Interviewer: What surface does this minibinder cover on its target, a TerB family tellurite resistance protein from Planctomycetia?

The target sequence is MADWQRLAKDLVLIDGMVGERETEILRRAFLADGVINRTEAEFLIDLRNSAPKAVVRFHTFVFEVVKKMMLADGDLTAAEAGWLERFILRDGRVDELERTFLRELKAAARRTSPEFNALVAKYAG

The starting binder is SLSNEEFIAKADKILKYHRKNPNQRKPTDKAYKALAIAKADPGYYDTFLLETLKIFAKFFRELAAQ

Backbone model:
């Protein structure tokens, strides 16, 4: 069920954007115990994709969250590559922020799958 | 940017809108509890948003854990 997600998104976007203030509040709320689960990350990704305006720090916060989640065991698998392409790159547009994120993720991973390497080559290569 | 009074008034409108949907009533009632805390100190719209998001994060983790 996504009932809380719709309400939370409307409250975060009360003045039409995700600014520095909202970004700090989101960090405090979701990183308080140092762990973000997948559904919380999906909320942040949906917020990123639906917000009319957002500061650069919000985008880099979302990428920081996704990197930490995906590097938890150090391996970038085919399943994780598919997830990244579906949820991070779904808008079909990749700019320098996404390219930097992919390069950093590849550099930090202990092991990467052929599918992940192909994804990085496709969008950041 | 919004004054704290403008923020609280807009938040109340959002909660009233969501409360009309039976499926939104439970999360909306939780947010009203957080809004009551913020209204006791109307200089603290950040407190309302933070407490609301913390409640939602806790609630969602509990559902995901089962």
């Amino acid at each position: 069920m996504a009932d809380w997600q719709r309400l939370a998104k409307d409250l975060v976007l009360i003045d039409g954007m995700v600014g520095e203030r909202e970004t700090e509040i989101l960090r405090r709320a979701f990183l308080a115990d140092g762990v973000i689960n997948r559904t919380e990350a999906e909320f942040l990704i949906d917020l990123r994709n639906s917000a009319p305006k957002a500061v650069v720090r919000f985008h880099t916060f979302v990428f920081e969250v996704v990197k930490k989640m995906m590097l938890a065991d150090g391996d970038l698998t085919a399943a994780e590559a598919g997830w990244l392409e579906r949820f991070i790159l779904r808008d079909g547009r990749v700019d320098e922020l996404e390219r930097t994120f992919l390069r950093e993720l590849k550099a930090a991973a202990r092991r990467t799958s052929p599918e992940f390497n192909a994804l990085v080559a496709k969008y950041a290569g | 940017s919004l004054s704290n009074e403008e923020f609280i008034a807009k938040a109340d409108k959002i909660l009233k809108y969501h409360r009309k949907n039976p499926n939104q009533r439970k999360p909306t009632d939780k947010a009203y509890k957080a809004l009551a805390i913020a209204k006791a100190d109307p200089g603290y719209y950040d407190t309302f948003l933070l407490e609301t998001l913390k409640i939602f994060a806790k609630f969602f983790r509990e559902l995901a854990a089962q």

Designer: A mostly helical patch, where the target's hydrophobic Trp4, Leu7, Leu11, Ile14, Ile25 and Phe30 lie among charged residues. The structures are computed rather than measured, as is every verdict on binding. Each candidate is compared with its parent, the best design so far.

Interviewer: Would L15S/Q24F hurt binding?

Designer: Yes, it's predicted to hurt badly. In the parent, helix 1's Leu15 touches target Leu7, and helix 2's Gln24 hydrogen-bonds to the backbone of target Asp3. The candidate cannot be placed reliably, and neither substitution can be blamed alone.

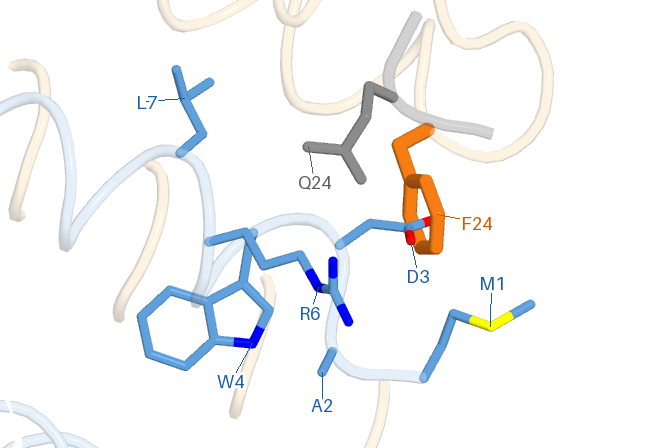
Q24F overlaid on the parent's pose near target Asp3 and Trp4, with the old side chain gray, the new orange and target residues blue. In every panel, a dashed line is a polar contact in that particular model; the discussion ignores those that don't recur across predictions.

Interviewer: What is the expected effect of Y45D/F56V?

Designer: Weaker binding. On helix 3, Tyr45 hydrogen-bonds to target Arg21 and Glu22, while Phe56 covers target Trp4, Leu7 and Ala8. Shorter side chains may forfeit these contacts, but the candidate's pose is uncertain.

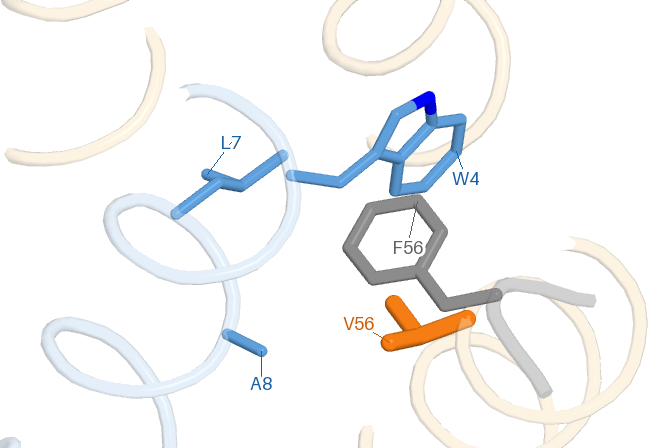
F56V beside target Trp4, Leu7 and Ala8.

Interviewer: How would affinity compare with Q24M?

Designer: It should be higher, making this the parent. Methionine gives up the hydrogen bond but lies against target Asp3, Trp4 and Leu7, whose nonpolar parts probably suit its flexible chain. Binder Asn21 also gains a hydrogen bond to that aspartate.

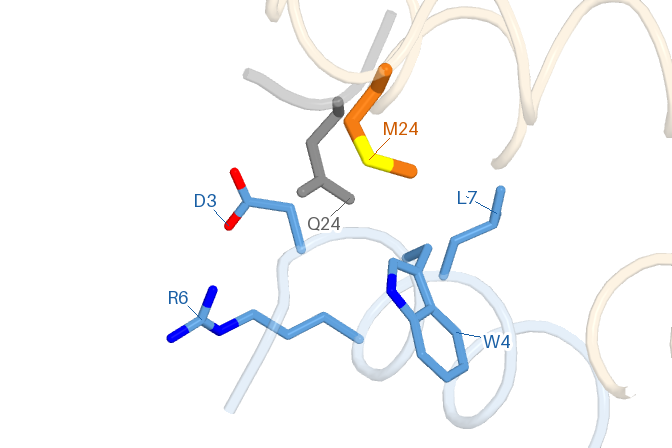
Q24M beside target Asp3, Trp4 and Leu7.

Interviewer: What happens with K10L?

Designer: Predicted binding gets much weaker. Lys10, on helix 1, rests against target Ile14. Leucine yields no dependable pose, so the contacts leave the cause open.

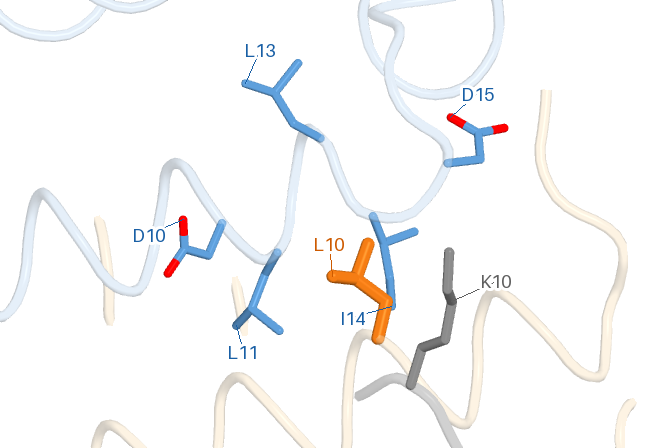
K10L overlaid on the parent's pose near target Asp10, Ile14 and Asp15.

Interviewer: Does A57P/F60Y leave binding unchanged?

Designer: Yes, roughly, in the prediction, so the parent stays. On helix 3, Ala57 only grazes the target, whereas proline meets its Phe30 and Glu40. Tyr60 keeps target Trp4 but trades Gln5, Phe30, Glu40 and Phe43 for Thr39. Gains and losses may cancel.

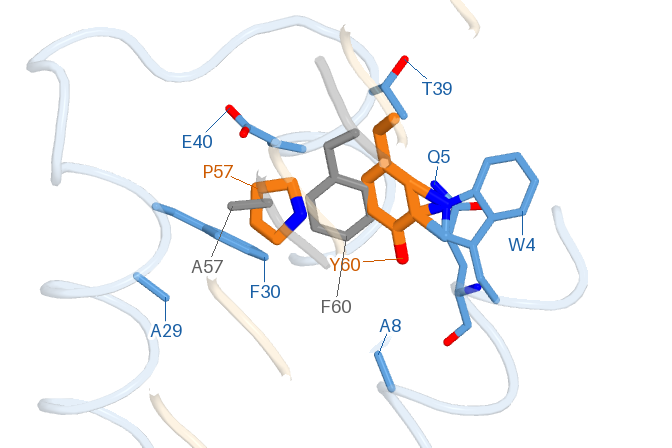
A57P/F60Y beside target Trp4, Phe30, Thr39 and Glu40.

Interviewer: Does F60Q raise, lower or preserve binding?

Designer: It raises predicted binding greatly and is carried forward. Glutamine touches just target Trp4 and Thr39, and binder Tyr45 loses its bond to target Glu22. The contacts don't explain the gain, though a polar side chain may suit this partly polar site.

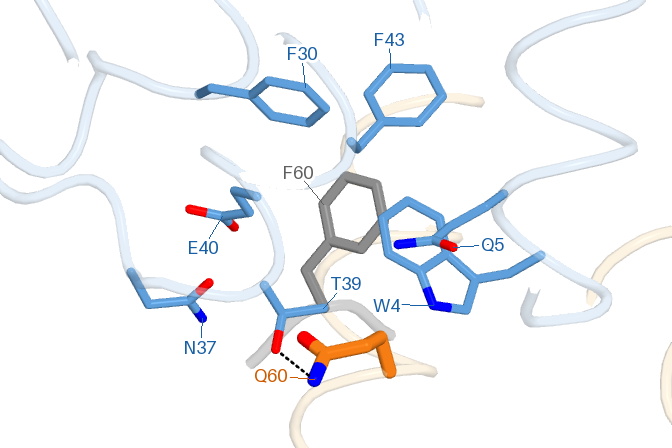
F60Q beside target Trp4, Thr39 and Glu40.

Interviewer: Would Q60K hurt?

Designer: Yes, it's predicted to hurt severely. Lysine keeps target Thr39 but loses Trp4, suggesting that contact with the ring matters.

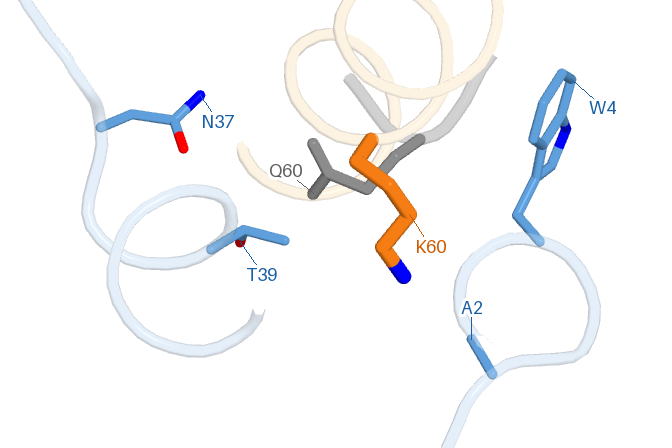
Q60K beside target Trp4 and Thr39.

Interviewer: What should I expect from M24S/Q60V?

Designer: Expect much weaker binding. Val60 retains target Trp4 and Thr39, but little Ser24 loses methionine's contact with target Trp4 and hardly reaches Asp3. That loss is a plausible cause, although neither substitution is tested alone.

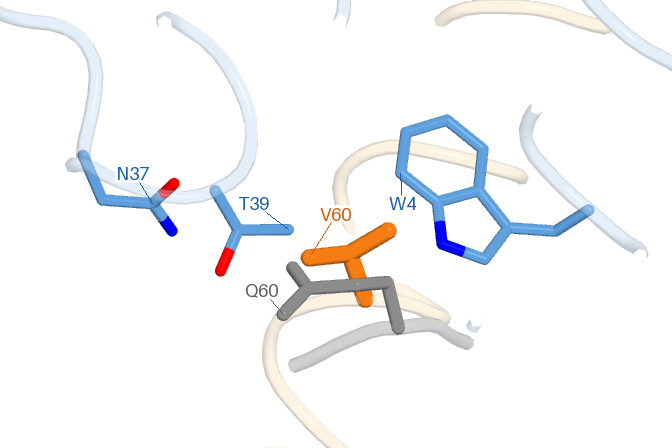
Q60V beside target Trp4 and Thr39.

Interviewer: How would a version with L2N/H18F compare?

Designer: Its computed affinity is far lower. In the binder's opening loop, Asn2 hydrogen-bonds to target Asp15, which leucine simply touched. On helix 1, Phe18 keeps histidine's contacts with target Arg6 and Leu7 and adds Asp3, but cannot hydrogen-bond to Asp10. That may be costly, though either substitution could be responsible.

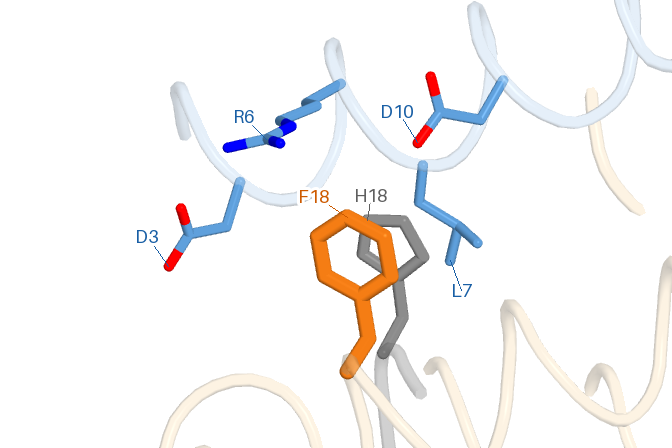
H18F beside target Arg6, Leu7 and Asp10.

Interviewer: What happens if we go with F56L?

Designer: Modelled binding improves, giving a new parent. Leucine still covers target Trp4, Leu7 and Ala8, while binder Thr52 takes over the contact with target Leu11. The smaller hydrophobic side chain may let the helix settle better.

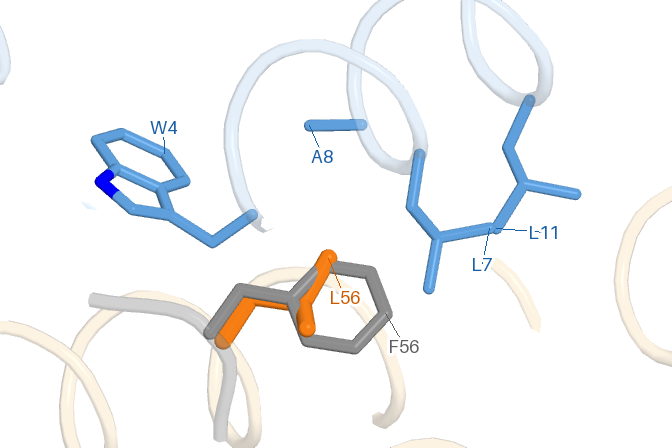
F56L beside target Trp4, Leu7, Ala8 and Leu11.

Interviewer: Does H18Y leave binding unchanged?

Designer: Yes, it's predicted to be about the same, so histidine stays. Tyrosine preserves the packing against target Arg6 and Leu7 and the hydrogen bond to Asp10, adding another to Arg6's backbone. Binder Tyr45 loses its bond to target Arg21. Either hydrogen-bonding ring seems acceptable.

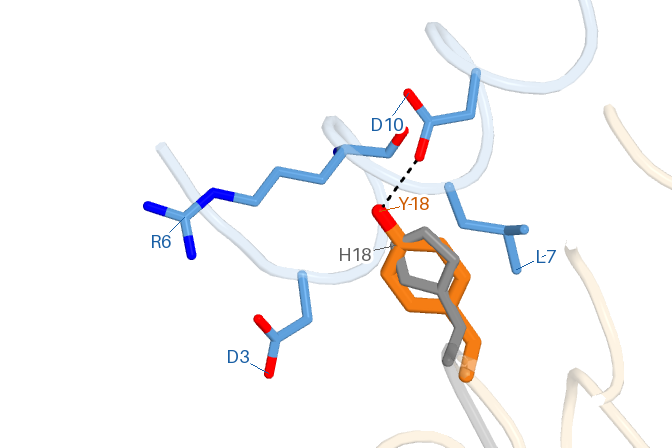
H18Y beside target Arg6, Leu7 and Asp10.

Interviewer: Does Q60R raise, lower or preserve binding?

Designer: It should preserve it, and glutamine stays. Arginine keeps target Trp4 and Thr39, adding a hydrogen bond to Asn37 and a salt bridge to Glu40. Losses elsewhere, including binder Leu49's contact with target Leu11, may offset those. Positive charge alone therefore seems not to explain lysine's result.

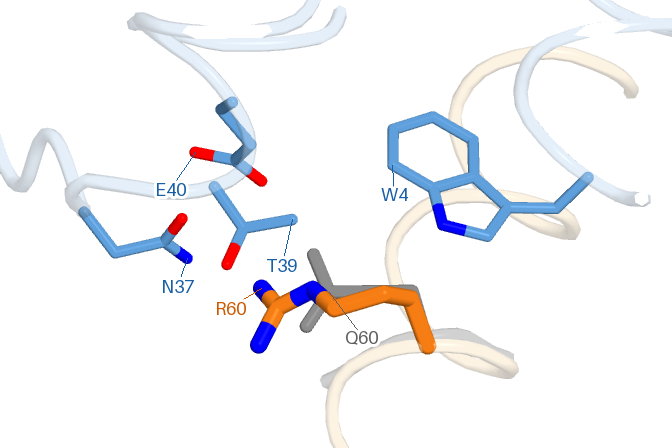
Q60R beside target Trp4, Asn37, Thr39 and Glu40.

Interviewer: Would A11Y/A57L hurt?

Designer: No, it should help, and both enter the parent. On helix 1, Tyr11 lies against target Leu11 and Ile14, which alanine scarcely reached. Leu57 extends alanine's contact with target Phe30 to Trp4, Ala29 and Glu40. Both probably fill spare room, but their contributions can't be separated.

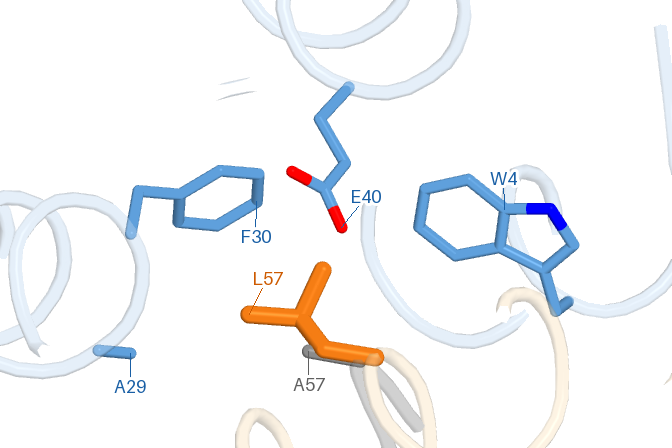
A57L beside target Trp4, Ala29, Phe30 and Glu40.

Interviewer: What is the expected effect of L56W?

Designer: Sharply diminished binding. Tryptophan reaches target Gln5, Phe30 and Phe43 but leaves Leu7. Binder Leu57 also loses target Trp4, and binder Gln60 loses the hydrogen bond it makes to target Glu40 in this parent. The large ring probably crowds its neighbours.

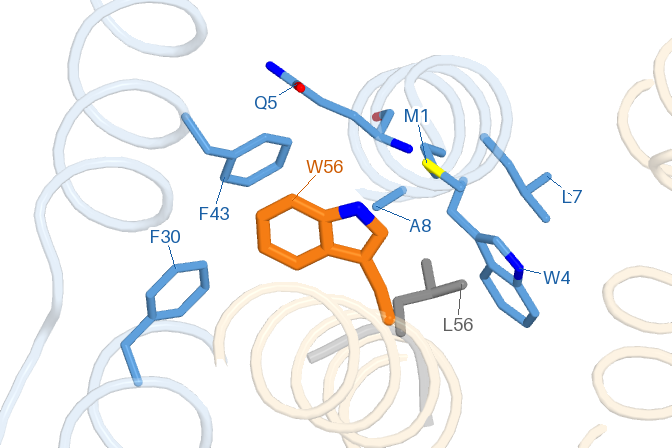
L56W beside target Trp4, Leu7, Phe30 and Phe43.

Interviewer: How would affinity compare with L56P?

Designer: It's predicted to be far lower. Proline keeps target Trp4 but loses Leu7 and Ala8. Lacking a backbone amide hydrogen, it may also distort helix 3, where Tyr45 and Leu49 lose contacts.

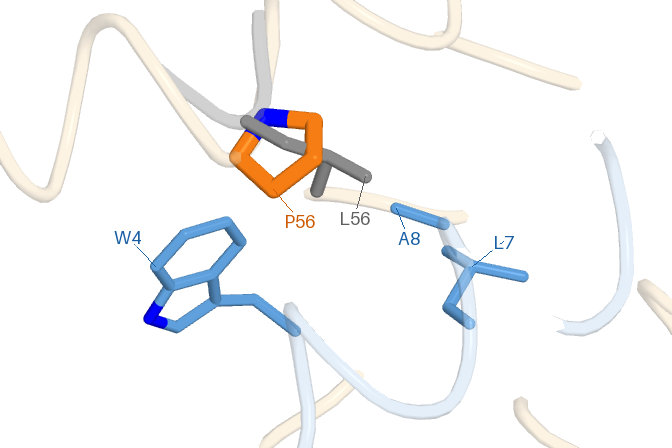
L56P beside target Trp4, Leu7 and Ala8.

Interviewer: What happens with R61A?

Designer: Binding is expected to weaken. Arg61, late in helix 3, forms salt bridges with target Asp33 and Glu40. Alanine makes no lasting contact, so the lost charge pairing is the likely cause.

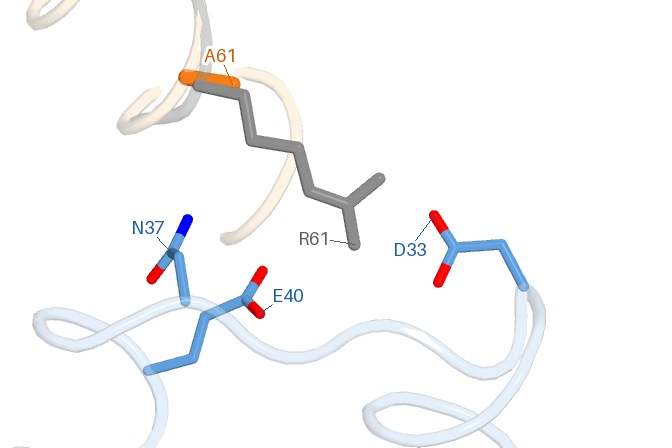
R61A beside target Asp33 and Glu40.

Interviewer: Does H18I leave binding unchanged?

Designer: No, predicted binding falls steeply. Isoleucine touches target Trp4 instead of Arg6, Leu7 and Asp10, and the binder shifts, shedding other helix 1 contacts. The hydrogen bond to target Asp10 may help hold that helix in place.

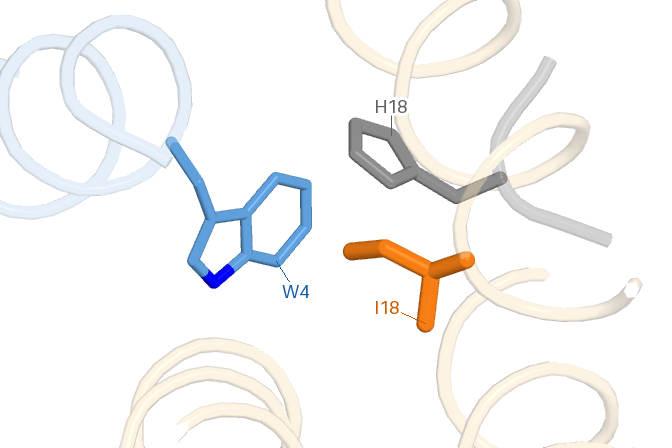
H18I near target Trp4, with the parent overlaid on the new pose.

Interviewer: Does F59M raise, lower or preserve binding?

Designer: It lowers computed binding. Both side chains touch target Trp4 from helix 3, though a flat ring may fit it better. Binder Tyr45 also lets go of target Glu22.

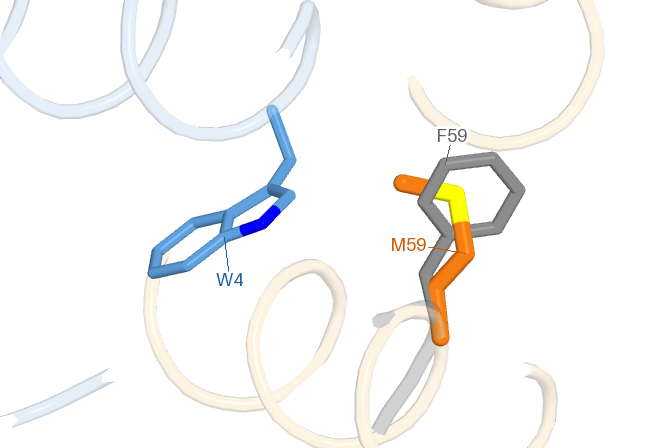
F59M beside target Trp4.

Interviewer: Which design is best overall?

Designer: The one carrying A11Y/Q24M/F56L/A57L/F60Q. It has a confidently modelled interface and is predicted to bind far better than the start.

Its sequence is SLSNEEFIAKYDKILKYHRKNPNMRKPTDKAYKALAIAKADPGYYDTFLLETLKILLKFQRELAAQ

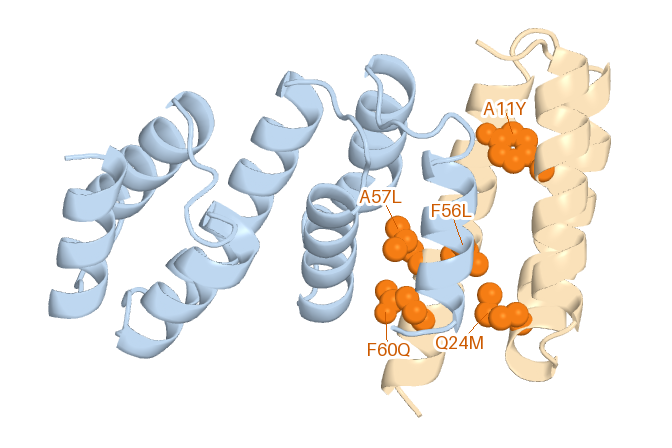
The final complex, with the target pale blue, the binder pale orange and side chains that differ from the start as orange spheres.

Interviewer: What does this target want from a binder?

Designer: The predictions favor a hydrophobic core along helix 3, with leucines at 49, 50, 53, 56 and 57. Around target Trp4 they favor methionine at binder position 24, phenylalanine at 59, and glutamine or arginine at 60. Tyr11, favored together with Leu57, covers target Leu11 and Ile14.

Around that core, they favor keeping Lys10, a hydrogen-bonding ring at 18 for target Asp10, and Arg61 for target Asp33 and Glu40. They disfavor leucine at 10, a purely nonpolar side chain at 18, tryptophan or proline at 56, and lysine or phenylalanine at 60.